The target, an ABM domain-containing protein from Alphaproteobacteria: MQGNGLTFEELNDGFVVAINIEARPGEEDAVGAILAGLVAPTMAEPGVKLFRPYRSPKNPGHFFLIELYRDETAWGAHQETEHFKTAIAELVPRASRRERVPFVPYTSA

The starting design, a 72-residue minibinder: SIEELEKMIEETEEKMIPIYAAILVLELARGNPAAQKAIDQLVEMNMDLWHYLNYLRKKLAEEKGEPYEPPR

The two are predicted to dock like this:
């Protein structure tokens, strides 16, 4: 199994955040650099299983992130890190839209 | 109408959730070319739906006589 060391059990037992971002015109590459710079420090956090940004080649100001945390507390801890706070302070003025959709995976009963 | 726009927004949001779930599962197989291609296509579908969703939200705000406040 490849990827970031994920297993099926980890996908079924976690806290997922899907994030959509639209960069302001002219800020596309800056937003991309901010998101790319978050990957390594976020993946080093305890409780982070996956942190993956994507950039649309069709619309290069559109970004999508899929994130998997051990639980909602781990997502809360991520938001308190200095790398998150620094990145958000730089990102928000450069984004026209940013929407976070937290959810848990559904498991078979 | 306001009710119609609210319904369309809900339907669009509901379409996006399975796409997020599918991308997450396919990440287990990242590196396989077919899985990567599927992820890329699903990401583009999600971005198209999100653009449409934002258009609907703008129309809803207009219909309510409210300023449109994009998500931050």
């Amino acid at each position: 199994m490849q990827g970031n060391g994920l297993t099926f059990e980890e996908l079924n037992d976690g806290f997922v955040v899907a994030i959509n971002i639209e960069a302001r015109p002219g800020e596309e590459d800056a937003v991309g650099a901010i998101l790319a710079g978050l990957v390594a420090p976020t993946m080093a956090e305890p409780g982070v299983k996956l942190f993956r940004p994507y950039r649309s080649p069709k619309n290069p100001g559109h970004f999508f992130l899929i994130e998997l945390y051990r639980d909602e507390t781990a997502w809360g801890a991520h938001q308190e890190t200095e790398h998150f706070k620094t990145a958000i302070a730089e990102l928000v003025p450069r984004a026209s839209r940013r929407e976070r959709v937290p959810f848990v995976p559904y498991t078979s009963a | 109408s306001i009710e119609e726009l609210e319904k369309m927004i809900e339907e669009t949001e509901e379409k996006m959730i399975p796409i997020y779930a599918a991308i997450l599962v396919l990440e287990l197989a990242r590196g396989n070319p077919a899985a990567q291609k599927a992820i890329d296509q699903l990401v583009e579908m999600n971005m198209d739906l999100w653009h449409y969703l934002n258009y609907l939200r703008k129309k809803l705000a207009e219909e309510k006589g409210e300023p449109y406040e994009p998500p931050r």

The site lies mostly across the target's β-strands. The binder's first helix covers a hydrophobic patch that includes target Val16, Ala18, Phe64, Ile66 and Phe103, with Leu11 on a neighboring helix. Its second helix runs past target Tyr54, Ser56 and His62 toward a charged stretch, Arg97 to Glu99, where the binder's C-terminal tail also rests. All structures here are computed, and every gain, loss or lack of change is likewise an estimate rather than a measurement.

Each round applies mutations to the parent sequence, meaning the best design up to that point. Mutated positions always belong to the binder.

Round 1 combines Met47→Phe and His51→Asp in the second helix, and the model finds the result more likely to bind. Phe47 keeps the methionine's contacts with target Ser56, His62, Phe63 and Phe64 and also reaches Arg55, so a ring may fill this partly aromatic surface better. Asp51, like the histidine, only grazes target His62, but it brings a negative charge near target Arg97. Either mutation could be responsible, and both enter the parent sequence.

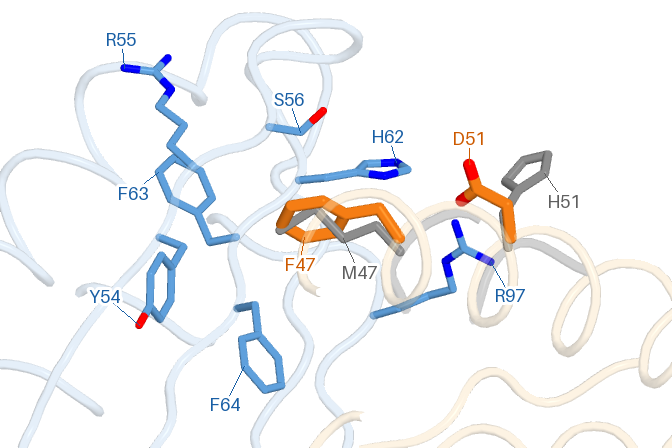
Met47→Phe and His51→Asp near target His62, Phe64 and Arg97, with old side chains in gray, new ones in orange and target residues in blue. Each close-up shows one of several predicted models, with close polar atoms joined by dashes; some don't hold up in repeat predictions, and the text doesn't count them.

In round 2, Arg30→Pro, Trp50→Tyr and Asn54→Gln make the design less likely to bind, by the model. Pro30, in the loop between the helices, removes a positive charge from beside target Arg52, and Gln54 gains a hydrogen bond to target Arg97. Against that, the smaller Tyr50 in the second helix loses the tryptophan's contacts with target Ile21 and Glu22 and its hydrogen bond to Glu99, which may be the larger effect. None of the three is kept.

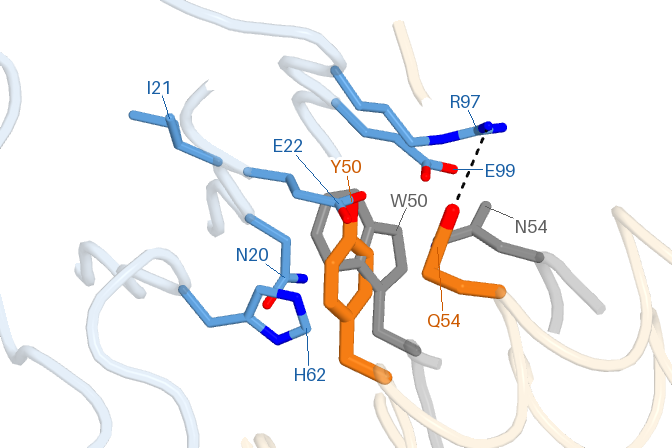
Trp50→Tyr and Asn54→Gln beside target Asn20, Arg97 and Glu99.

Round 3 tries Tyr20→Met with Arg30→Pro and Trp50→Tyr. Binding is predicted to be far less likely, and the parent sequence stays. In the parent, Tyr20 of the first helix lies against target Ala18, Phe64, Val101 and Phe103 and hydrogen-bonds to Asn20. The variant cannot be placed reliably on the target, so its contacts are unknown. Shrinking an aromatic side chain on each helix may remove too much of the interface.

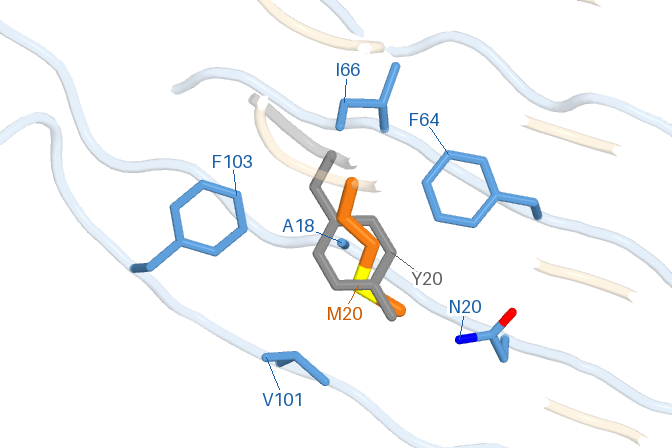
Tyr20→Met with target Ala18, Phe64, Val101 and Phe103.

Round 4 introduces Tyr20→Ile, Leu24→Phe and Val43→Asp, a set that the model rates far less likely to bind and that is discarded. Again no dependable bound structure emerges. All three parent residues meet hydrophobic or aromatic surface: Leu24 sits among target Leu11, Val16, Ile66 and Leu68, and Val43 against target Tyr54 and Phe64. A lost ring at 20, added bulk at 24 and a buried charge at 43 are all plausible costs.

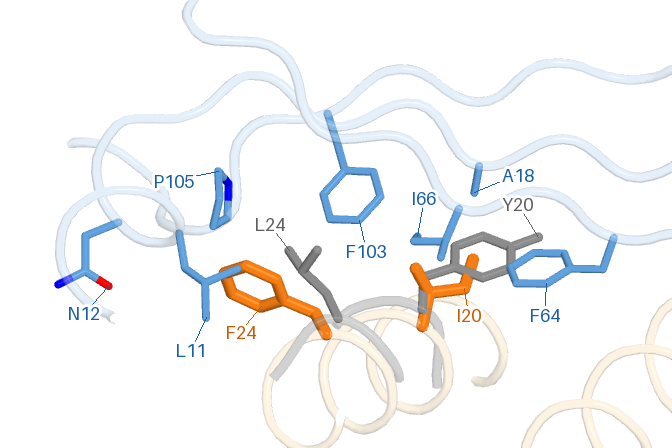
Leu24→Phe and Tyr20→Ile, with the variant superimposed on the earlier design's pose, near target Leu11, Phe64, Ile66 and Phe103.

Round 5 makes a single mutation, Tyr20→Trp, and by the model the design becomes more likely to bind. Trp20 touches the same target residues, Ala18, Phe64, Val101 and Phe103, but gives up the hydrogen bond to Asn20. This suggests that covering the hydrophobic patch with a broader ring is worth more than that polar contact. Trp20 is carried forward.

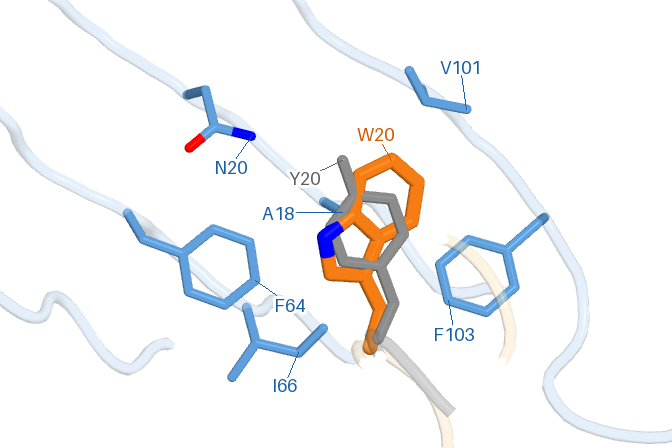
Tyr20→Trp among target Ala18, Asn20, Phe64, Val101 and Phe103.

Round 6 puts Pro71→Glu in the tail, which lowers the modelled likelihood of binding. The proline rests on target Arg97 and Glu99, whereas the glutamate only brushes target Ser96, Arg97 and Arg98 and forms no salt bridge with either arginine. A flexible, charged side chain apparently holds the tail less well than the nonpolar ring. Pro71 stays.

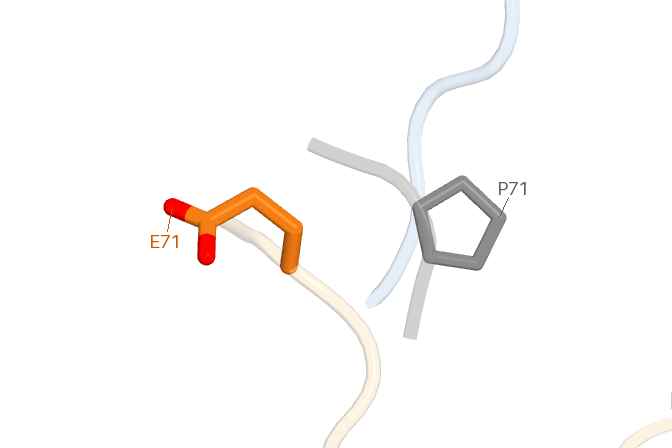
Pro71→Glu, with the old binder superimposed on the new pose and no target residue near enough to be drawn.

With Val25→Phe, Arg30→Val and Tyr68→Gln, the round 7 variant is computed to be less likely to bind and is dropped. Phe25 in the first helix makes firmer contact than the valine did, against target Leu11 and Pro105, and Val30 removes the like charge near target Arg52. In the tail, however, Gln68 loses a light touch on target Arg97, and binder Pro71 leaves target Glu99. A looser tail may be the cost, though the contacts do not single out a cause.

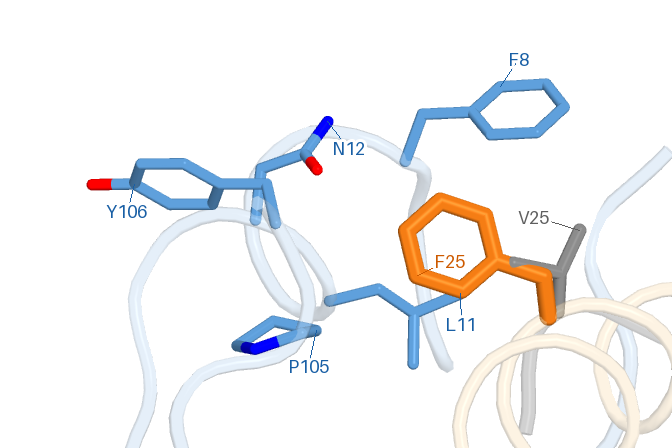
Val25→Phe near target Phe8, Leu11, Pro105 and Tyr106.

Round 8 brings Phe47→Glu, Trp50→Tyr and Pro70→Gln. The model considers this design far less likely to bind, so the parent sequence is unchanged. Glu47 hydrogen-bonds to target Ser56, Asn59 and His62 but abandons Phe63 and Phe64. Tyr50 keeps a hydrogen bond to target Glu99 while losing Ile21, Glu22 and Arg97, and Gln70 has only a faint hold on target Arg97. The new hydrogen bonds seem unable to repay so much lost packing.

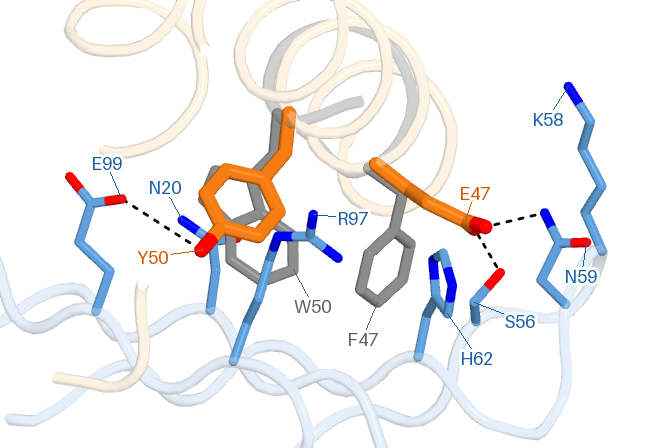
Phe47→Glu and Trp50→Tyr with target Asn20, Ser56, Asn59, His62 and Glu99.

Trp50→Tyr, Pro70→Tyr and Pro71→Asp make up round 9, and predicted binding becomes far less likely. Tyr70 lies along target Ser96 and Arg97, but Tyr50 retains only target Asn20, and Asp71 makes little contact, much like the earlier glutamate. The set is rejected. Every variant with Tyr50 has fallen behind its parent, which points to a need for tryptophan, although that mutation is never tested alone.

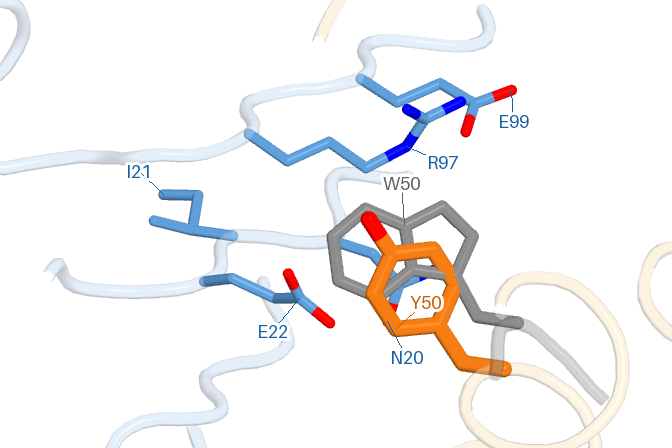
Trp50→Tyr beside target Asn20, Ile21, Glu22, Arg97 and Glu99.

Round 10 pairs Ala21→Met with the reversion Phe47→Met, leaving the design about as likely to bind, by the model. In the first helix, Met21 reaches target Phe103 and Pro105, where the alanine scarcely met Phe103. Met47 gives up target Arg55 but keeps the rest of its site. A gain and a loss may cancel, or both effects may be small. The parent sequence stands.

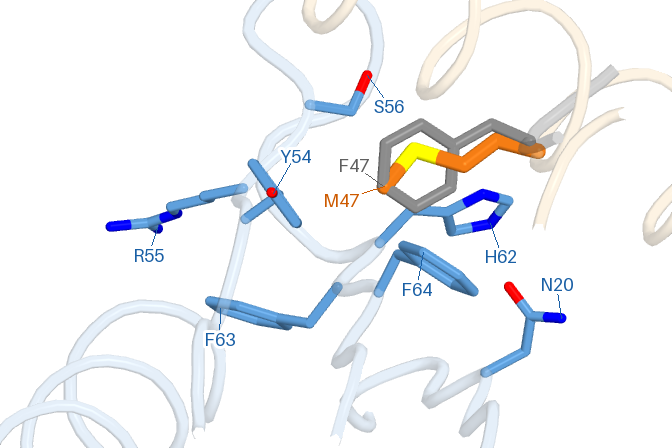
Phe47→Met near target Arg55, Ser56, His62, Phe63 and Phe64.

In round 11, Trp20→Gln alone makes binding far less likely in the model and is not adopted. Gln20 still meets target Ala18 and Phe64 but no longer Val101 or Phe103. Contacts elsewhere go too, including that of binder Leu24 with target Leu68 and the salt bridge from binder Asp48 to target Lys58. A smaller, polar amide appears to cover this hydrophobic patch poorly, in keeping with the advantage of tryptophan over tyrosine.

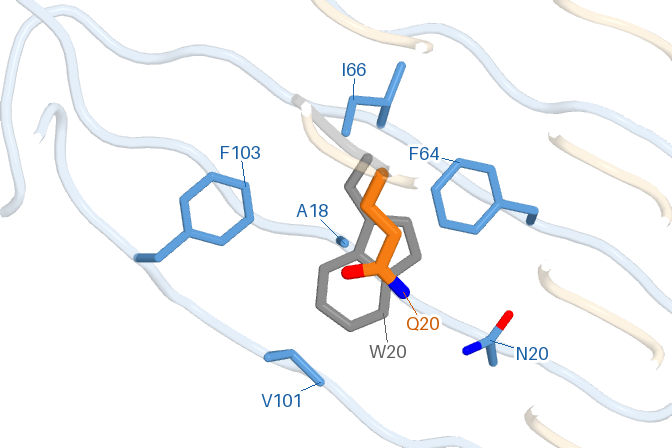
Trp20→Gln with target Ala18, Phe64, Val101 and Phe103.

Round 12 tests Leu24→Phe by itself, and the model judges the variant far less likely to bind. Phe24 keeps the leucine's partners, target Leu11, Val16, Ile66, Leu68 and Pro105, and adds Leu50, while binder Pro71 loses target Arg97. These contacts hardly explain so large a drop. The rigid ring may fit the pocket badly and shift the binder, since touching more residues need not mean fitting them better. Leu24 is retained.

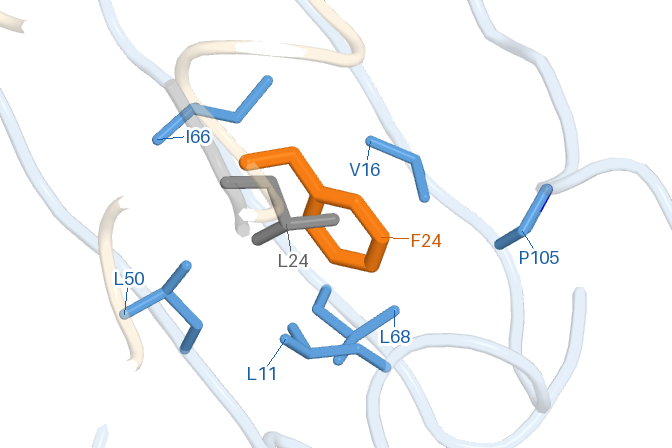
Leu24→Phe among target Leu11, Val16, Leu50, Ile66 and Leu68.

Round 13 combines Arg30→Val, Phe47→Leu and Pro71→Trp, with no clear change in the computed likelihood of binding. Val30 removes the positive charge near target Arg52, while Leu47 keeps only target His62 from the phenylalanine's site. Trp71 finds a different surface from the proline, made of target Leu91, Val92, Ala95 and Arg98. Gains in the loop or tail may offset the thinner contact at 47. Nothing is carried forward.

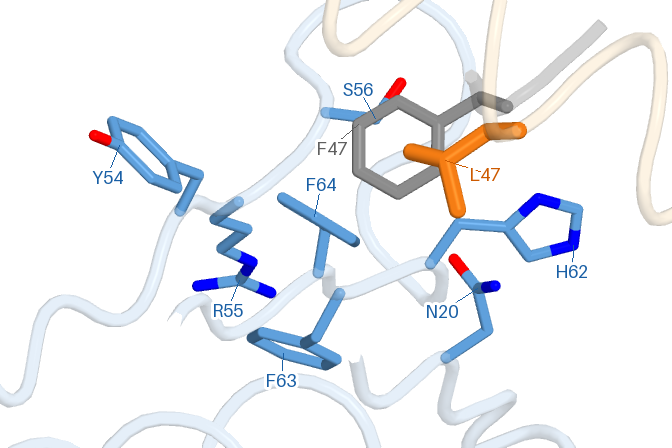
Phe47→Leu near target Ser56, His62, Phe63 and Phe64.

After Ala34→Glu and Pro71→Phe in round 14, the model finds binding about as likely as before. Position 34, early in the second helix, has no lasting contact with the target in either form. Phe71 settles against target Val92, Ala95, Ser96 and Arg98, and binder Pro70 gains a backbone hydrogen bond with target Arg98, but the salt bridge from binder Asp48 to target Lys58 is lost. An aromatic residue at 71 again looks tolerated, though the parent sequence remains as it is.

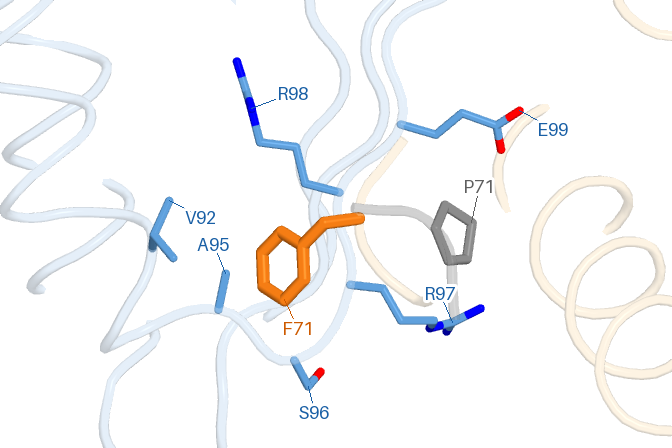
Pro71→Phe beside target Val92, Ala95, Ser96 and Arg98.

Round 15 applies Trp20→Gln, Glu44→Gln and Glu63→Ala. The result is far less likely to bind, by the model, and is set aside. Gln20 this time touches target Phe64 and Val101 and loses Ala18 and Phe103. In the second helix, Gln44 leans on target Lys58, and position 63 makes no steady contact before or after. Gln20 is the probable cause, since it produces a large drop on its own.

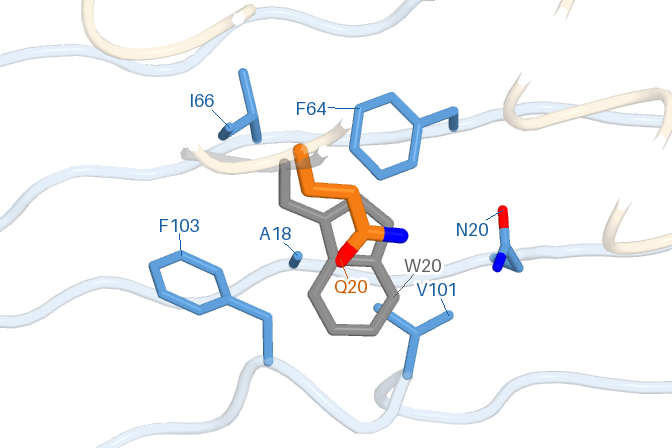
Trp20→Gln near target Ala18, Asn20, Phe64, Val101 and Phe103.

Ala21→Met, Asp40→Tyr and Pro71→Phe come together in round 16 and raise the predicted likelihood of binding. Met21 again covers target Phe103 and Pro105. Tyr40, in the second helix, lies against target Tyr54, where the aspartate had no stable partner. Phe71 meets target Ala95, Ser96 and Arg98, and the backbone hydrogen bond from binder Pro70 to target Arg98 returns. Met21 and Phe71 have each appeared in a neutral round, so Tyr40 is a tempting explanation, but several modest gains around the rim could equally add up. All three join the parent sequence.

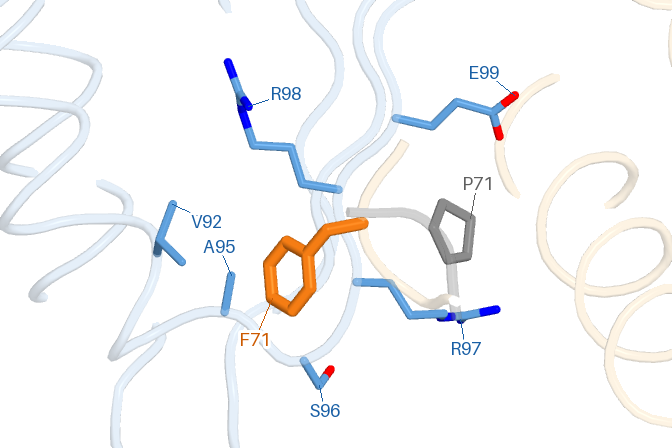
Pro71→Phe with target Ala95, Ser96, Arg97 and Arg98.

Round 17 consists of Ile17→Met, Glu27→Tyr and Ile39→Pro, which the model rates far less likely to bind. Met17 touches target Phe103 just as the isoleucine does. Near the end of the first helix, Glu27 forms a salt bridge with target Arg52, a hydrogen bond to Tyr54 and a backbone hydrogen bond to Asn4, and Tyr27 loses all of these. Pro39 still meets target Tyr54, but proline lacks the amide hydrogen that helices rely on and may distort the second helix. Either of these two mutations could account for the drop, and the set is discarded.

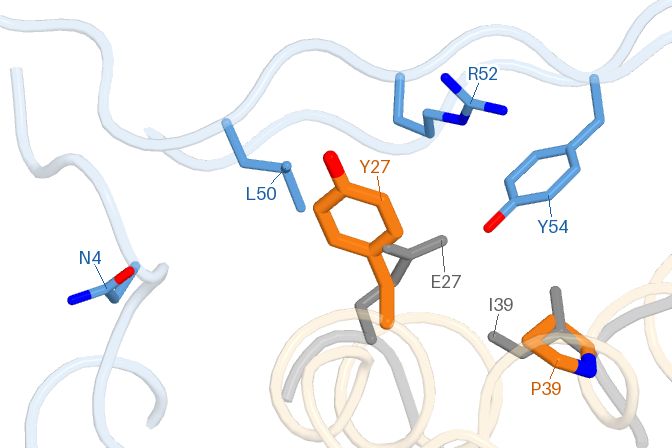
Glu27→Tyr and Ile39→Pro near target Asn4, Leu50, Arg52 and Tyr54.

In round 18, Asp51→Leu and Pro70→Tyr leave the modelled chance of binding essentially unchanged. Leu51 trades a salt bridge with target Arg97 for contact with target His62. Tyr70 preserves the proline's contact with target Arg97 and its backbone bond to Arg98. Binder Tyr68 gains a hydrogen bond to target Arg97 and binder Arg72 a salt bridge with target Glu99, which may compensate. Neither mutation is kept.

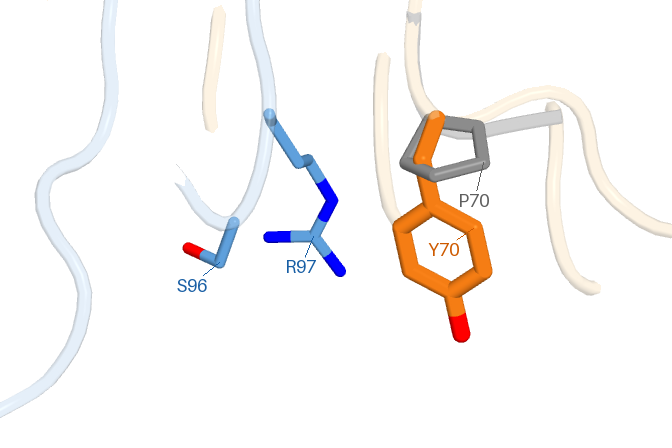
Pro70→Tyr beside target Ser96 and Arg97.

The best design overall comes from round 16 and carries Tyr20→Trp, Ala21→Met, Asp40→Tyr, Met47→Phe, His51→Asp and Pro71→Phe. By the model it is far more likely to bind than the starting design, and its interface is predicted with confidence.

Its sequence: SIEELEKMIEETEEKMIPIWMAILVLELARGNPAAQKAIYQLVEMNFDLWDYLNYLRKKLAEEKGEPYEPFR

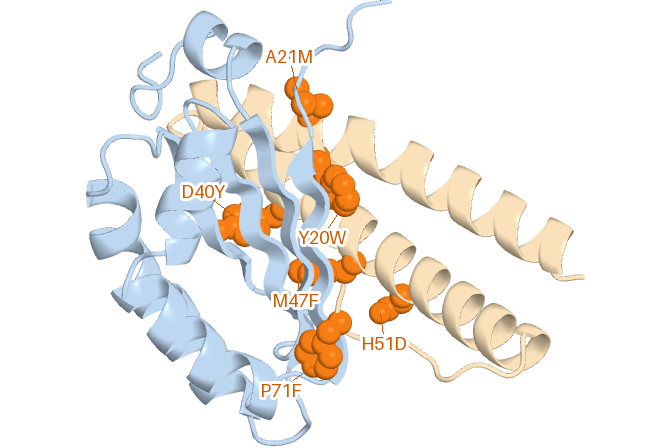
The whole final complex, with the target in pale blue, the binder in pale orange and side chains that differ from the start as orange spheres.

Against this target, the predictions favor a closely fitted hydrophobic center with polar contacts at its ends. The clearest evidence is for tryptophan at binder position 20, over target Ala18, Phe64, Val101 and Phe103, and for leucine rather than phenylalanine at 24. Combined mutations suggest keeping Trp50, which spans from target Asn20 to Glu99, and Glu27, which pairs with target Arg52 and Tyr54. Binder position 47 appears to want a hydrophobic side chain, with phenylalanine reaching the most surface, and 71 accepts proline or an aromatic ring. Met21, Tyr40 and Phe71 are favored as a group, while removing the like charge at binder position 30 brings no net gain in any combination tried.

The predictions argue against glutamine at 20, an aromatic ring at 24 and an acid at 71. With less certainty, because these come only in combinations, they also disfavor tyrosine at 27 or 50, acids at 43 or 47, and proline within the second helix at 39.